# A nanobody against a Saccharibacillus response regulator

An arginine stands on a helix of this target, with glutamates and small side chains nearby. The protein is a response regulator from Saccharibacillus, possibly just one domain of it, and the binder is a nanobody.

Target sequence: MPEQPLQVLYVEDDRSSMLLMRHIFRKKLPGIELLEAATAEEGVAIARSTFPALILTDIYLPGLDGFAMIQKMREYPETRNIPLWAVSASVMKADLDKGEQAGFERYIRKPISTRVLVALLEERLGSKKETGNEI

Starting nanobody: DVQLVESGGGVVQPGGSLRLSCVASGYTVSGNLQGWYRQAPGKEREKVAHILNRGSTHYADSAKGRFTISRDESKNTVYLQMNSLRPEDTAAYYCRAYDISSLEEYWGQGTLVTVSS

Here is the predicted structure of the unmutated complex.
């Protein structure tokens, strides 16, 4: 276990959504550092520099969308194994199938439920390992 | 063409300080990501520090508390202030720059730091 906190990257162009996520992490997930990106391009750059444990990305982004982002992440050996969760307002089954084929590990429906998100993140990231873990 | 030129390396006694500079041309430091890496003889290159496009900084455990990454956007320059230097800090230090808009990364040629006991 590295001595640095686990990092989660959130890619979201809406400022209000980003502020909500920042609040959730500060209050409910203080052991996890939130990294922020407003575009898929910014997100790819940050991921290639920081190697976050998980990426949450809005599917509908200006410019490169969430599908293009996961495709770009797969092009680089250092980022191809980083899990990505898609965030979407409302999805048909066909959209879920398309995302699974693109390689998203999970979908989170907007509006984001704080309780559900925190539970999913704690389950996925093994939150107990970041404190006092003597790797 | 993008060019990163490191300077500020040299020979210093343990406990000393050095300030590394990385001057960029053909690439804008503001709004992009930069970092410092090092490689000691016979070892793999390792990250020392990075600064993200929005200004947050992160350090390797070996550097935390002793090294500070910063940038001066008006000079298009990235710095690494290294204090309390130890013999194990001896390495070639490389500037890394990432351009968000092009998705390209660039590396300098390195500057040598030797901490002799």
């Amino acid at each position: 276990m590295p001595e640095q906190p686990l990092q989660v990257l959130y890619v979201e162009d809406d400022r209000s959504s980003m502020l909500l996520m920042r609040h959730i992490f500060r209050k409910k997930l203080p052991g996890i550092e939130l990294l922020e990106a407003a575009t898929a391009e910014e997100g790819v750059a940050i991921a290639r520099s920081t190697f976050p444990a998980l990426i949450l990305t809005d599917i509908y982004l200006p410019g490169l969308d969430g599908f293009a982002m996961i495709q770009k992440m797969r092009e680089y050996p250092e980022t191809r194994n980083i899990p990505l969760w898609a965030v979407s307002a409302s999805v048909m089954k066909a959209d879920l199938d398309k995302g699974e084929q693109a390689g998203f590990e999970r979908y989170i429906r907007k509006p984001i439920s704080t309780r559900v998100l925190v539970a999913l993140l704690e389950e996925r990231l093994g939150s107990k390992k970041e404190t006092g873990n003597e790797i | 063409d993008v060019q990163l030129v490191e300077s500020g390396g040299g020979v210093v006694q343990p406990g000393g300080s050095l300030r590394l500079s990385c001057v960029a041309s053909g690439y804008t430091v503001s709004g992009n990501l930069q970092g410092w890496y090092r490689q000691a003889p016979g070892k793999e290159r390792e990250k020392v520090a990075h600064i993200l496009n929005r200004g947050s900084t992160h350090y390797a455990d070996s550097a935390k508390g002793r090294f500070t990454i910063s940038r001066d956007e008006s000079k298009n320059t990235v710095y690494l202030q290294m204090n309390s230097l130890r013999p194990e800090d001896t390495a070639a230090y490389y500037c890394r720059a990432y351009d968000i808009s092009s998705l390209e990364e660039y590396w300098g040629q390195g500057t040598l730091v030797t901490v002799s006991s």

Structures and outcomes here are computed, not measured, and each effect comes from comparing predicted interfaces. Numbering runs sequentially along each chain, without an antibody scheme. Every candidate edits the nanobody and is compared with the current lead, initially the starting design, which the model cannot place reliably on the target.

## The binder's CDR loops

Q: What happens with Arg96Thr and Tyr98Gln, both in CDR3?

A: Predicted binding is about the same. Neutral polar side chains replace a positive charge and an aromatic ring, but the placement stays uncertain and the edits are not kept.

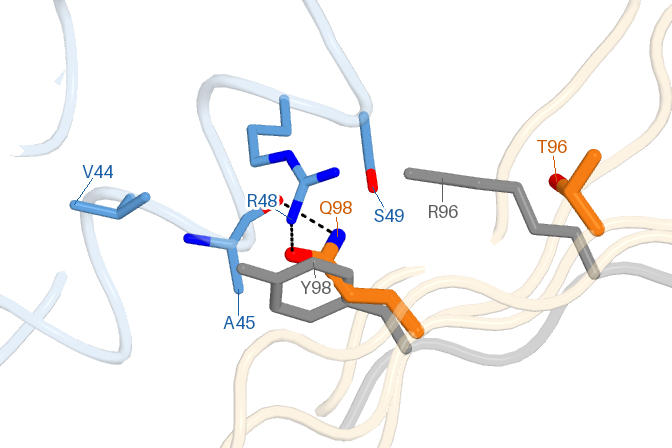
Tyr98Gln and Arg96Thr near target Val44, Ala45, Arg48 and Ser49, with old side chains gray, new ones orange and target residues blue. Each close-up shows one of several predicted models, with close polar atoms joined by dashes; the text goes by what most predictions agree on, which may be fewer bonds.

Q: How do Leu52Gly and Asn53Val in CDR2 fare with Ile100Trp in CDR3?

A: The modelled interface deteriorates. CDR2 loses a hydrophobic side chain and an amide while CDR3 gains bulk, but neither design docks convincingly, so contacts cannot say why.

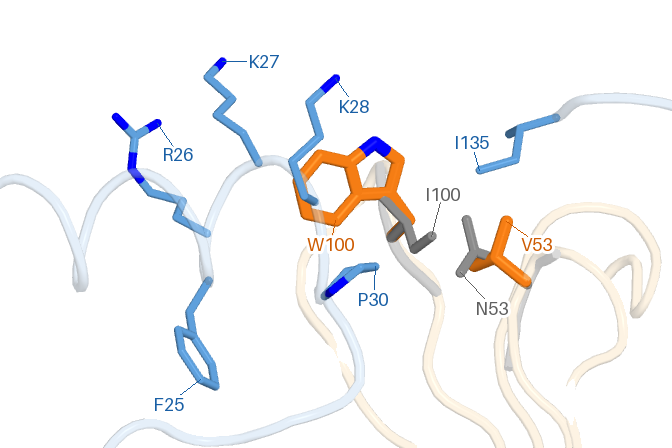
Ile100Trp and Asn53Val near target Phe25, Arg26 and Lys27, with the old binder laid onto the new pose.

Q: What about Tyr59Thr in CDR2 with Ile100Glu?

A: Predicted affinity is lower. A ring is removed and a negative charge added, and the nanobody still has no settled position.

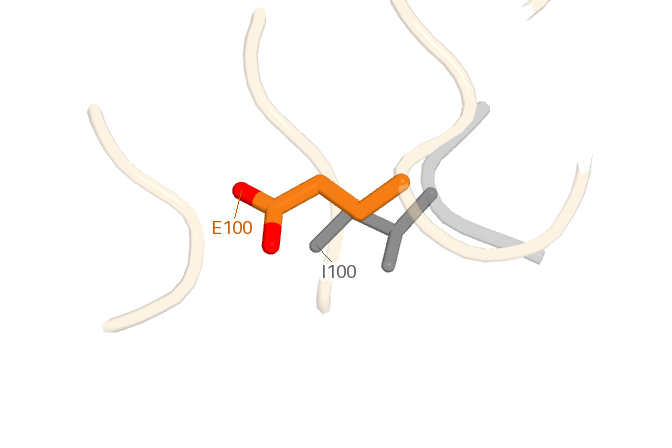
Ile100Glu, with the old binder laid onto the new pose and no target residue close enough to draw.

Q: And Leu52Tyr and Tyr59Phe, together with Leu103Pro in CDR3?

A: The set is predicted to be damaging. Proline restricts the backbone and cannot donate a backbone hydrogen bond, though without a trustworthy pose no single edit can be blamed.

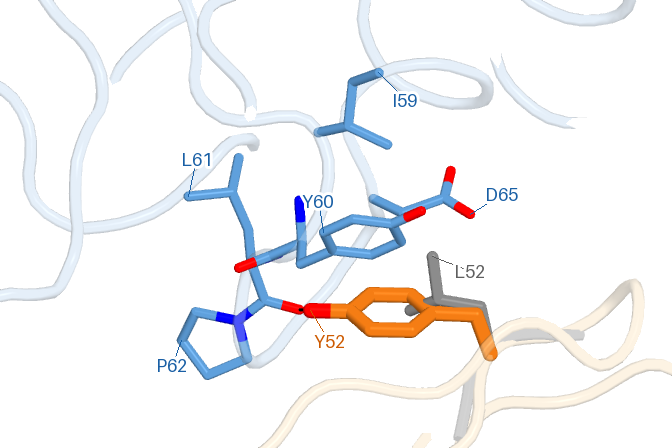
Leu52Tyr near target Ile59, Tyr60 and Leu61, with the old binder laid onto the new pose.

Q: What follows from Arg96Leu, Tyr98Glu and Leu103Tyr?

A: Predicted binding is weaker. CDR3 becomes more negative, and no dependable contacts emerge to explain the result.

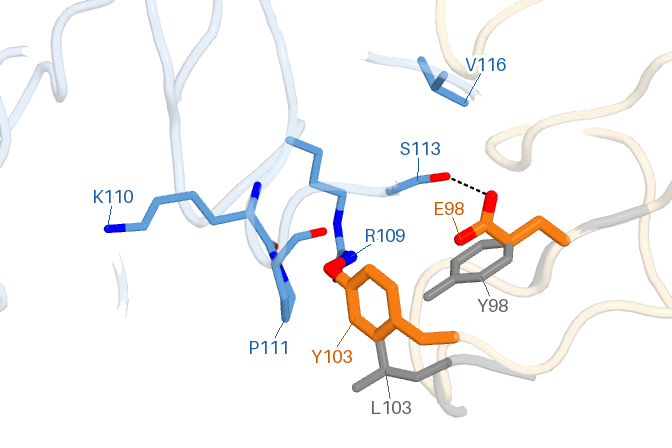
Leu103Tyr and Tyr98Glu near target Arg109, Lys110 and Pro111, with the old binder laid onto the new pose.

Q: Suppose Arg96Leu is paired with Leu33Tyr in CDR1?

A: Predicted affinity falls. An added ring and a lost charge leave the docking unresolved.

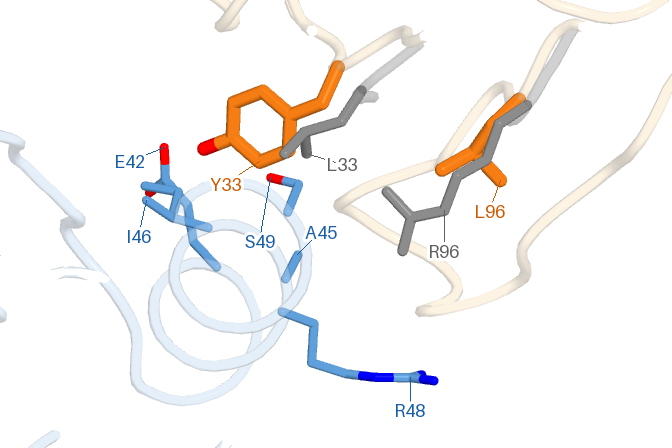
Leu33Tyr and Arg96Leu near target Glu42, Ala45, Ile46 and Arg48.

Q: How does the nanobody take His58Leu in CDR2 with Arg96Pro and Leu103Trp?

A: The modelled interface deteriorates. All these replacements are more hydrophobic in character, yet they produce no reliable placement.

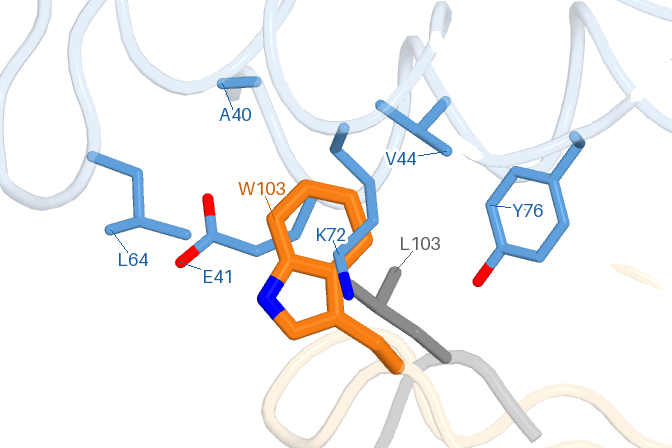
Leu103Trp near target Val44, Lys72 and Tyr76.

Q: What if Leu33Tyr comes with Leu103Ala?

A: Predicted binding is weaker. One leucine gives way to a ring and the other to a methyl group, and the pose remains too uncertain to interpret. The starting design is still the current lead.

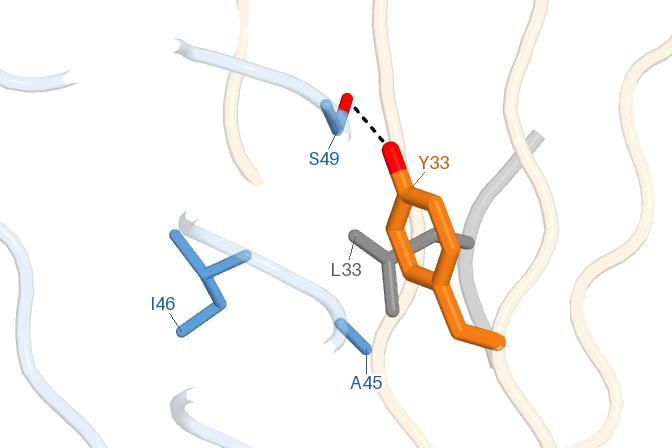
Leu33Tyr near target Ala45, Ile46 and Ser49.

## CDR3 and CDR2

Q: What do Tyr98Ile and Glu105Asp do in CDR3?

A: The modelled interface improves greatly, and this candidate becomes the current lead. The nanobody now has a confident pose, with Ile98 resting on target Ala45. Asp105 lies against target Arg48 and forms a salt bridge with it, despite the like charge of target Glu78 nearby.

Alanine leaves room on a helix surface for a compact hydrophobic partner, and the shorter aspartate may hold its charge in a better place than glutamate. Because the edits arrive together, neither can take the credit alone.

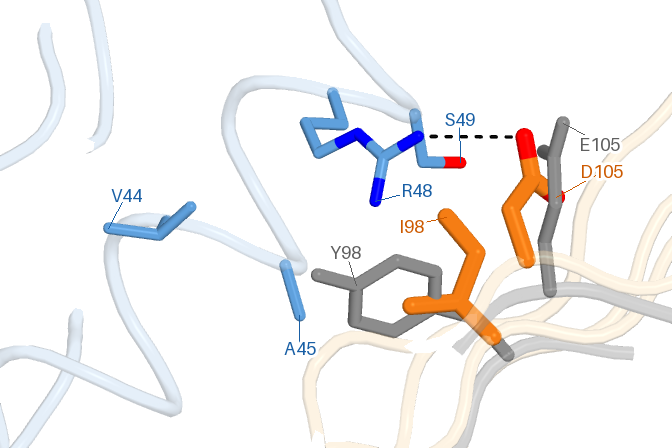
Tyr98Ile and Glu105Asp near target Val44, Ala45, Arg48 and Ser49.

Q: What comes of Asn53Gln and Arg54Leu in CDR2, plus Ile100Leu?

A: Predicted affinity is far lower, and the pose becomes unreliable. In the current lead, all these positions meet target Glu42: Asn53 hydrogen-bonds to it, Arg54 forms a salt bridge, and Ile100 lies against it and target Glu41. Leucine cannot replace the arginine's charge, a plausible cause, although the longer amide and reshaped hydrophobic side chain may also matter.

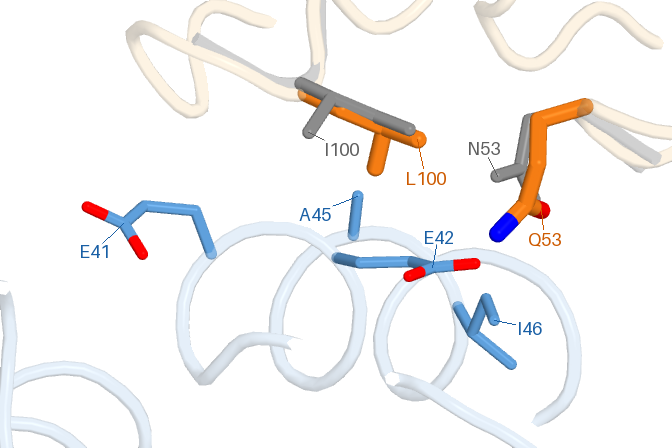
Ile100Leu and Asn53Gln near target Glu41 and Glu42, with the variant laid onto the earlier design's pose.

## CDR1 and the neighbouring loops

Q: How do Leu33Val, His58Val and the CDR3 edit Glu104Asp fare?

A: Predicted binding is much stronger, and all are carried into the current lead. His58 lay against target Glu33 and hydrogen-bonded to it, whereas Val58 sits on target Leu35, a hydrophobic match on a strand. Leu33 pressed on target Ala45 and Ile46, while Val33 only grazes them and Ser49. Position 104 has no steady contact in either form.

The framework contacts shift too. Binder Tyr37 gains hydrogen bonds to the side chain and backbone of target Ser49, and binder Lys47 exchanges its bond to that backbone for one to target Gln7. Binder Leu52 loses touch with target Thr50. The smaller side chains may let the nanobody settle differently, but their separate contributions are unknown.

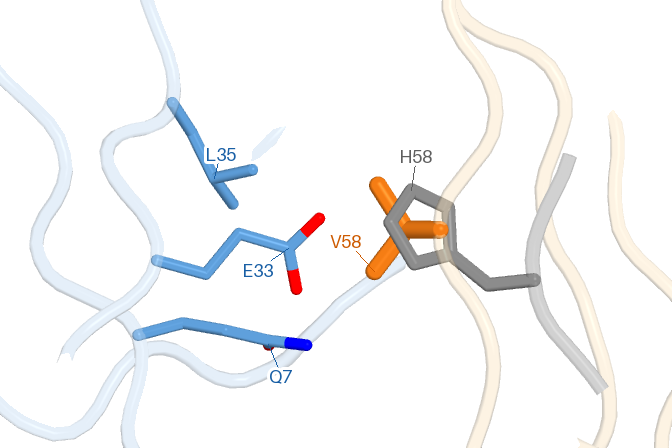
His58Val near target Gln7, Glu33 and Leu35.

## CDR2 and CDR3 around the site

Q: What happens with Leu52Val, Thr57Arg in CDR2, and Ile100Val?

A: Predicted affinity is lower, so the current lead stays. Val52 still meets target Ile46, Val100 still meets target Glu41 and Glu42, and Arg57 merely brushes target Glu33, as the threonine did. Elsewhere, binder Tyr37 loses its bond to the side chain of target Ser49, and binder Asp61 comes away from target Pro5. The shorter valines may fill the interface less well and shift its seating.

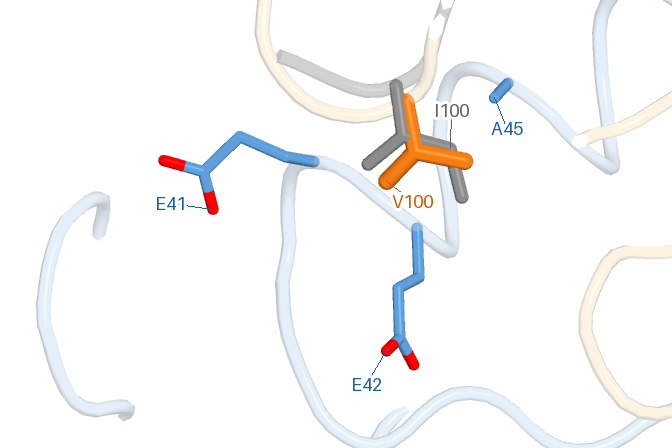
Ile100Val near target Glu41, Glu42 and Ala45.

Q: And Leu52Ile with Ile100Arg?

A: The modelled interface deteriorates sharply. Ile52 keeps the contact with target Ile46. Arg100 might seem suited to the target's glutamates, but it forms no salt bridge and touches Glu42 alone, losing Glu41. Binder Lys47 also leaves target Phe51. Shape may count for more than opposite charge here, though the edits are not separated.

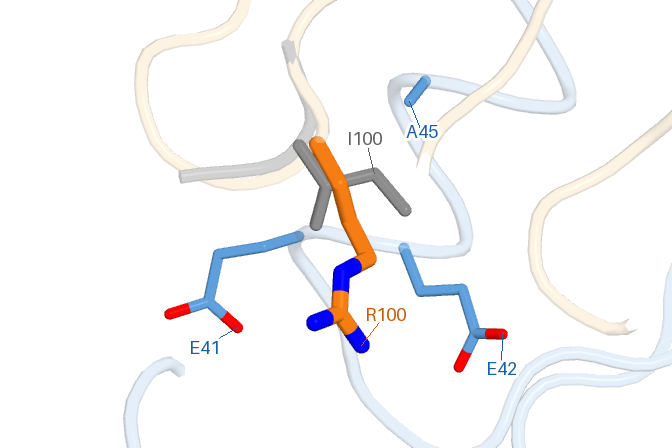
Ile100Arg near target Glu41, Glu42 and Ala45.

Q: What is the effect of Asn53His and Arg96Tyr?

A: Predicted binding is far weaker. His53 preserves the hydrogen bond to target Glu42 and also reaches Ile46. Arg96, despite sitting near the like-charged target Arg48, bonded to that residue's backbone and formed a salt bridge with target Glu78. Tyr96 does neither and only skims target Ser49.

Hydrogen bonds also disappear from binder Tyr37 and His50 to target Ser49, and from binder Lys47 to target Gln7. Losing the arginine is the likelier cause, as an inference from the contacts.

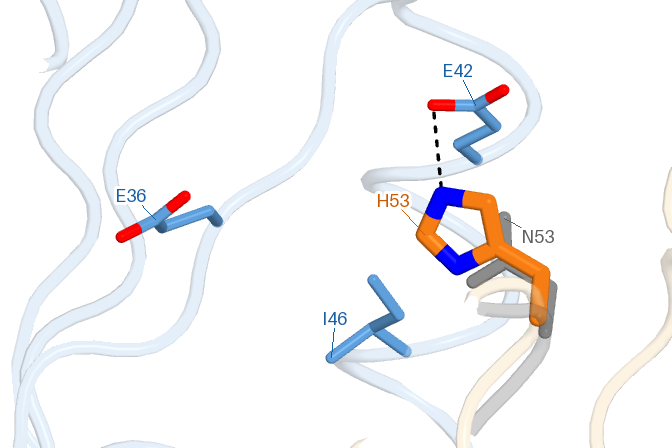
Asn53His near target Glu36, Glu42 and Ile46.

Q: How does Leu52Tyr fare alongside Tyr59Leu?

A: The pair is predicted to be very damaging, and the model no longer settles on a pose. Leu52 sat against target Ile46, while Tyr59 only lightly touched target Pro5 and Gln7. A ring at 52 may crowd the helix, although Tyr59 could also support its own loop.

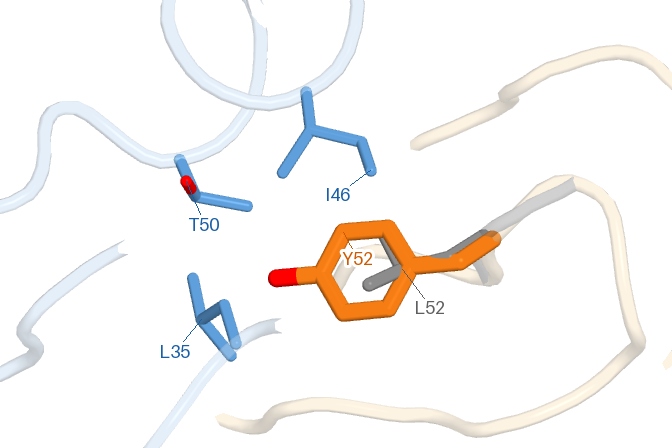
Leu52Tyr near target Leu35, Ile46 and Thr50, with the variant laid onto the earlier design's pose.

Q: What about Leu52Phe with Arg96Leu?

A: Predicted affinity drops steeply, with no dependable pose. Phenylalanine puts a ring where leucine met target Ile46, and Leu96 cannot make the arginine's bonds to target Arg48 and Glu78. Either could account for the loss.

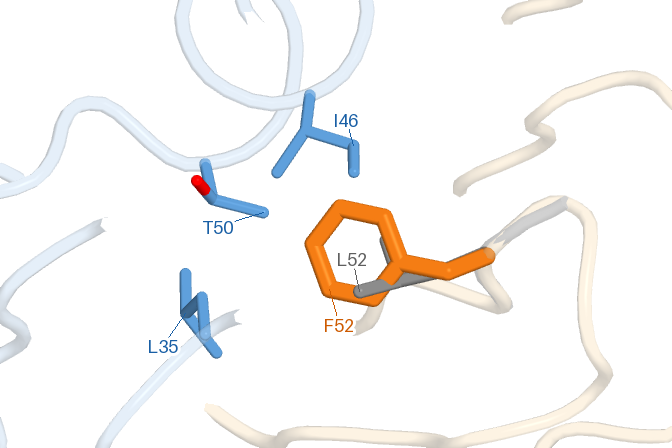
Leu52Phe near target Leu35, Ile46 and Thr50, with the variant laid onto the earlier design's pose.

Q: What do Ile98Arg, Ile100Arg and Asp105Phe do together?

A: The modelled interface deteriorates severely, and the placement becomes uncertain. Ile98 lay across target Ala45, Arg48 and Ser49, and Ile100 against Glu41 and Glu42. Long, charged side chains replace both, while Phe105 removes the salt-bridge partner of target Arg48. Crowding and charge repulsion are both plausible.

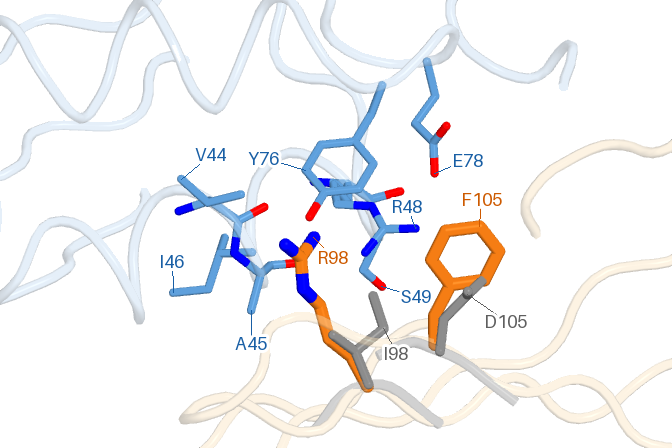
Ile98Arg and Asp105Phe near target Ala45, Arg48 and Glu78, with the variant laid onto the earlier design's pose.

## The whole interface

The best design carries Leu33Val, His58Val, Tyr98Ile, Glu104Asp and Glu105Asp. Its modelled interface is confident, and its predicted binding is far stronger than the start's.

Final nanobody: DVQLVESGGGVVQPGGSLRLSCVASGYTVSGNVQGWYRQAPGKEREKVAHILNRGSTVYADSAKGRFTISRDESKNTVYLQMNSLRPEDTAAYYCRAIDISSLDDYWGQGTLVTVSS

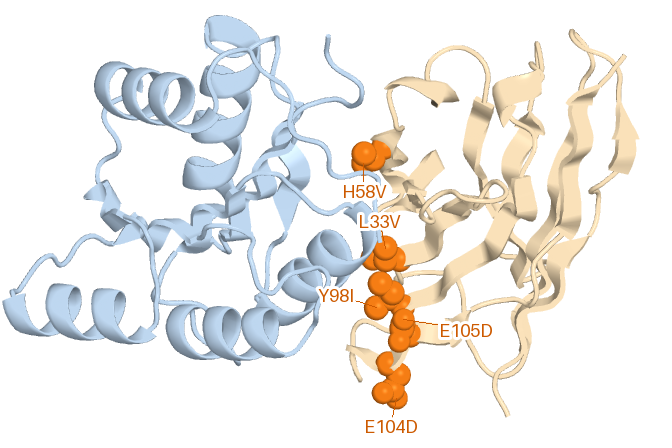
The final complex, with the target pale blue, the binder pale orange and side chains that differ from the start as orange spheres.

The predictions favor covering the target helix from Glu41 to Thr50 with aliphatic side chains: binder Ile98 over Ala45, Ile100 against Glu41 and Glu42, Leu52 on Ile46, and Leu103 against Val44, Ala45 and the nearby Lys72. Binder Val58 extends this packing to target Leu35, accompanied by a small valine at binder position 33.

They also favor well-placed polar partners: binder Asp105 for target Arg48, Arg96 for the Arg48 backbone and Glu78, and Asn53 and Arg54 for Glu42. Binder Tyr37 and His50 hydrogen-bond to target Ser49, Lys47 to Gln7 and the Thr50 backbone, and Asp61 to the Gln4 backbone, though no edit tests these positions.

Since every candidate combines edits, the cautions are inferences. The predictions argue against aromatic rings at binder position 52, arginine at 98 or 100, and giving up the charges at 54, 96 or 105.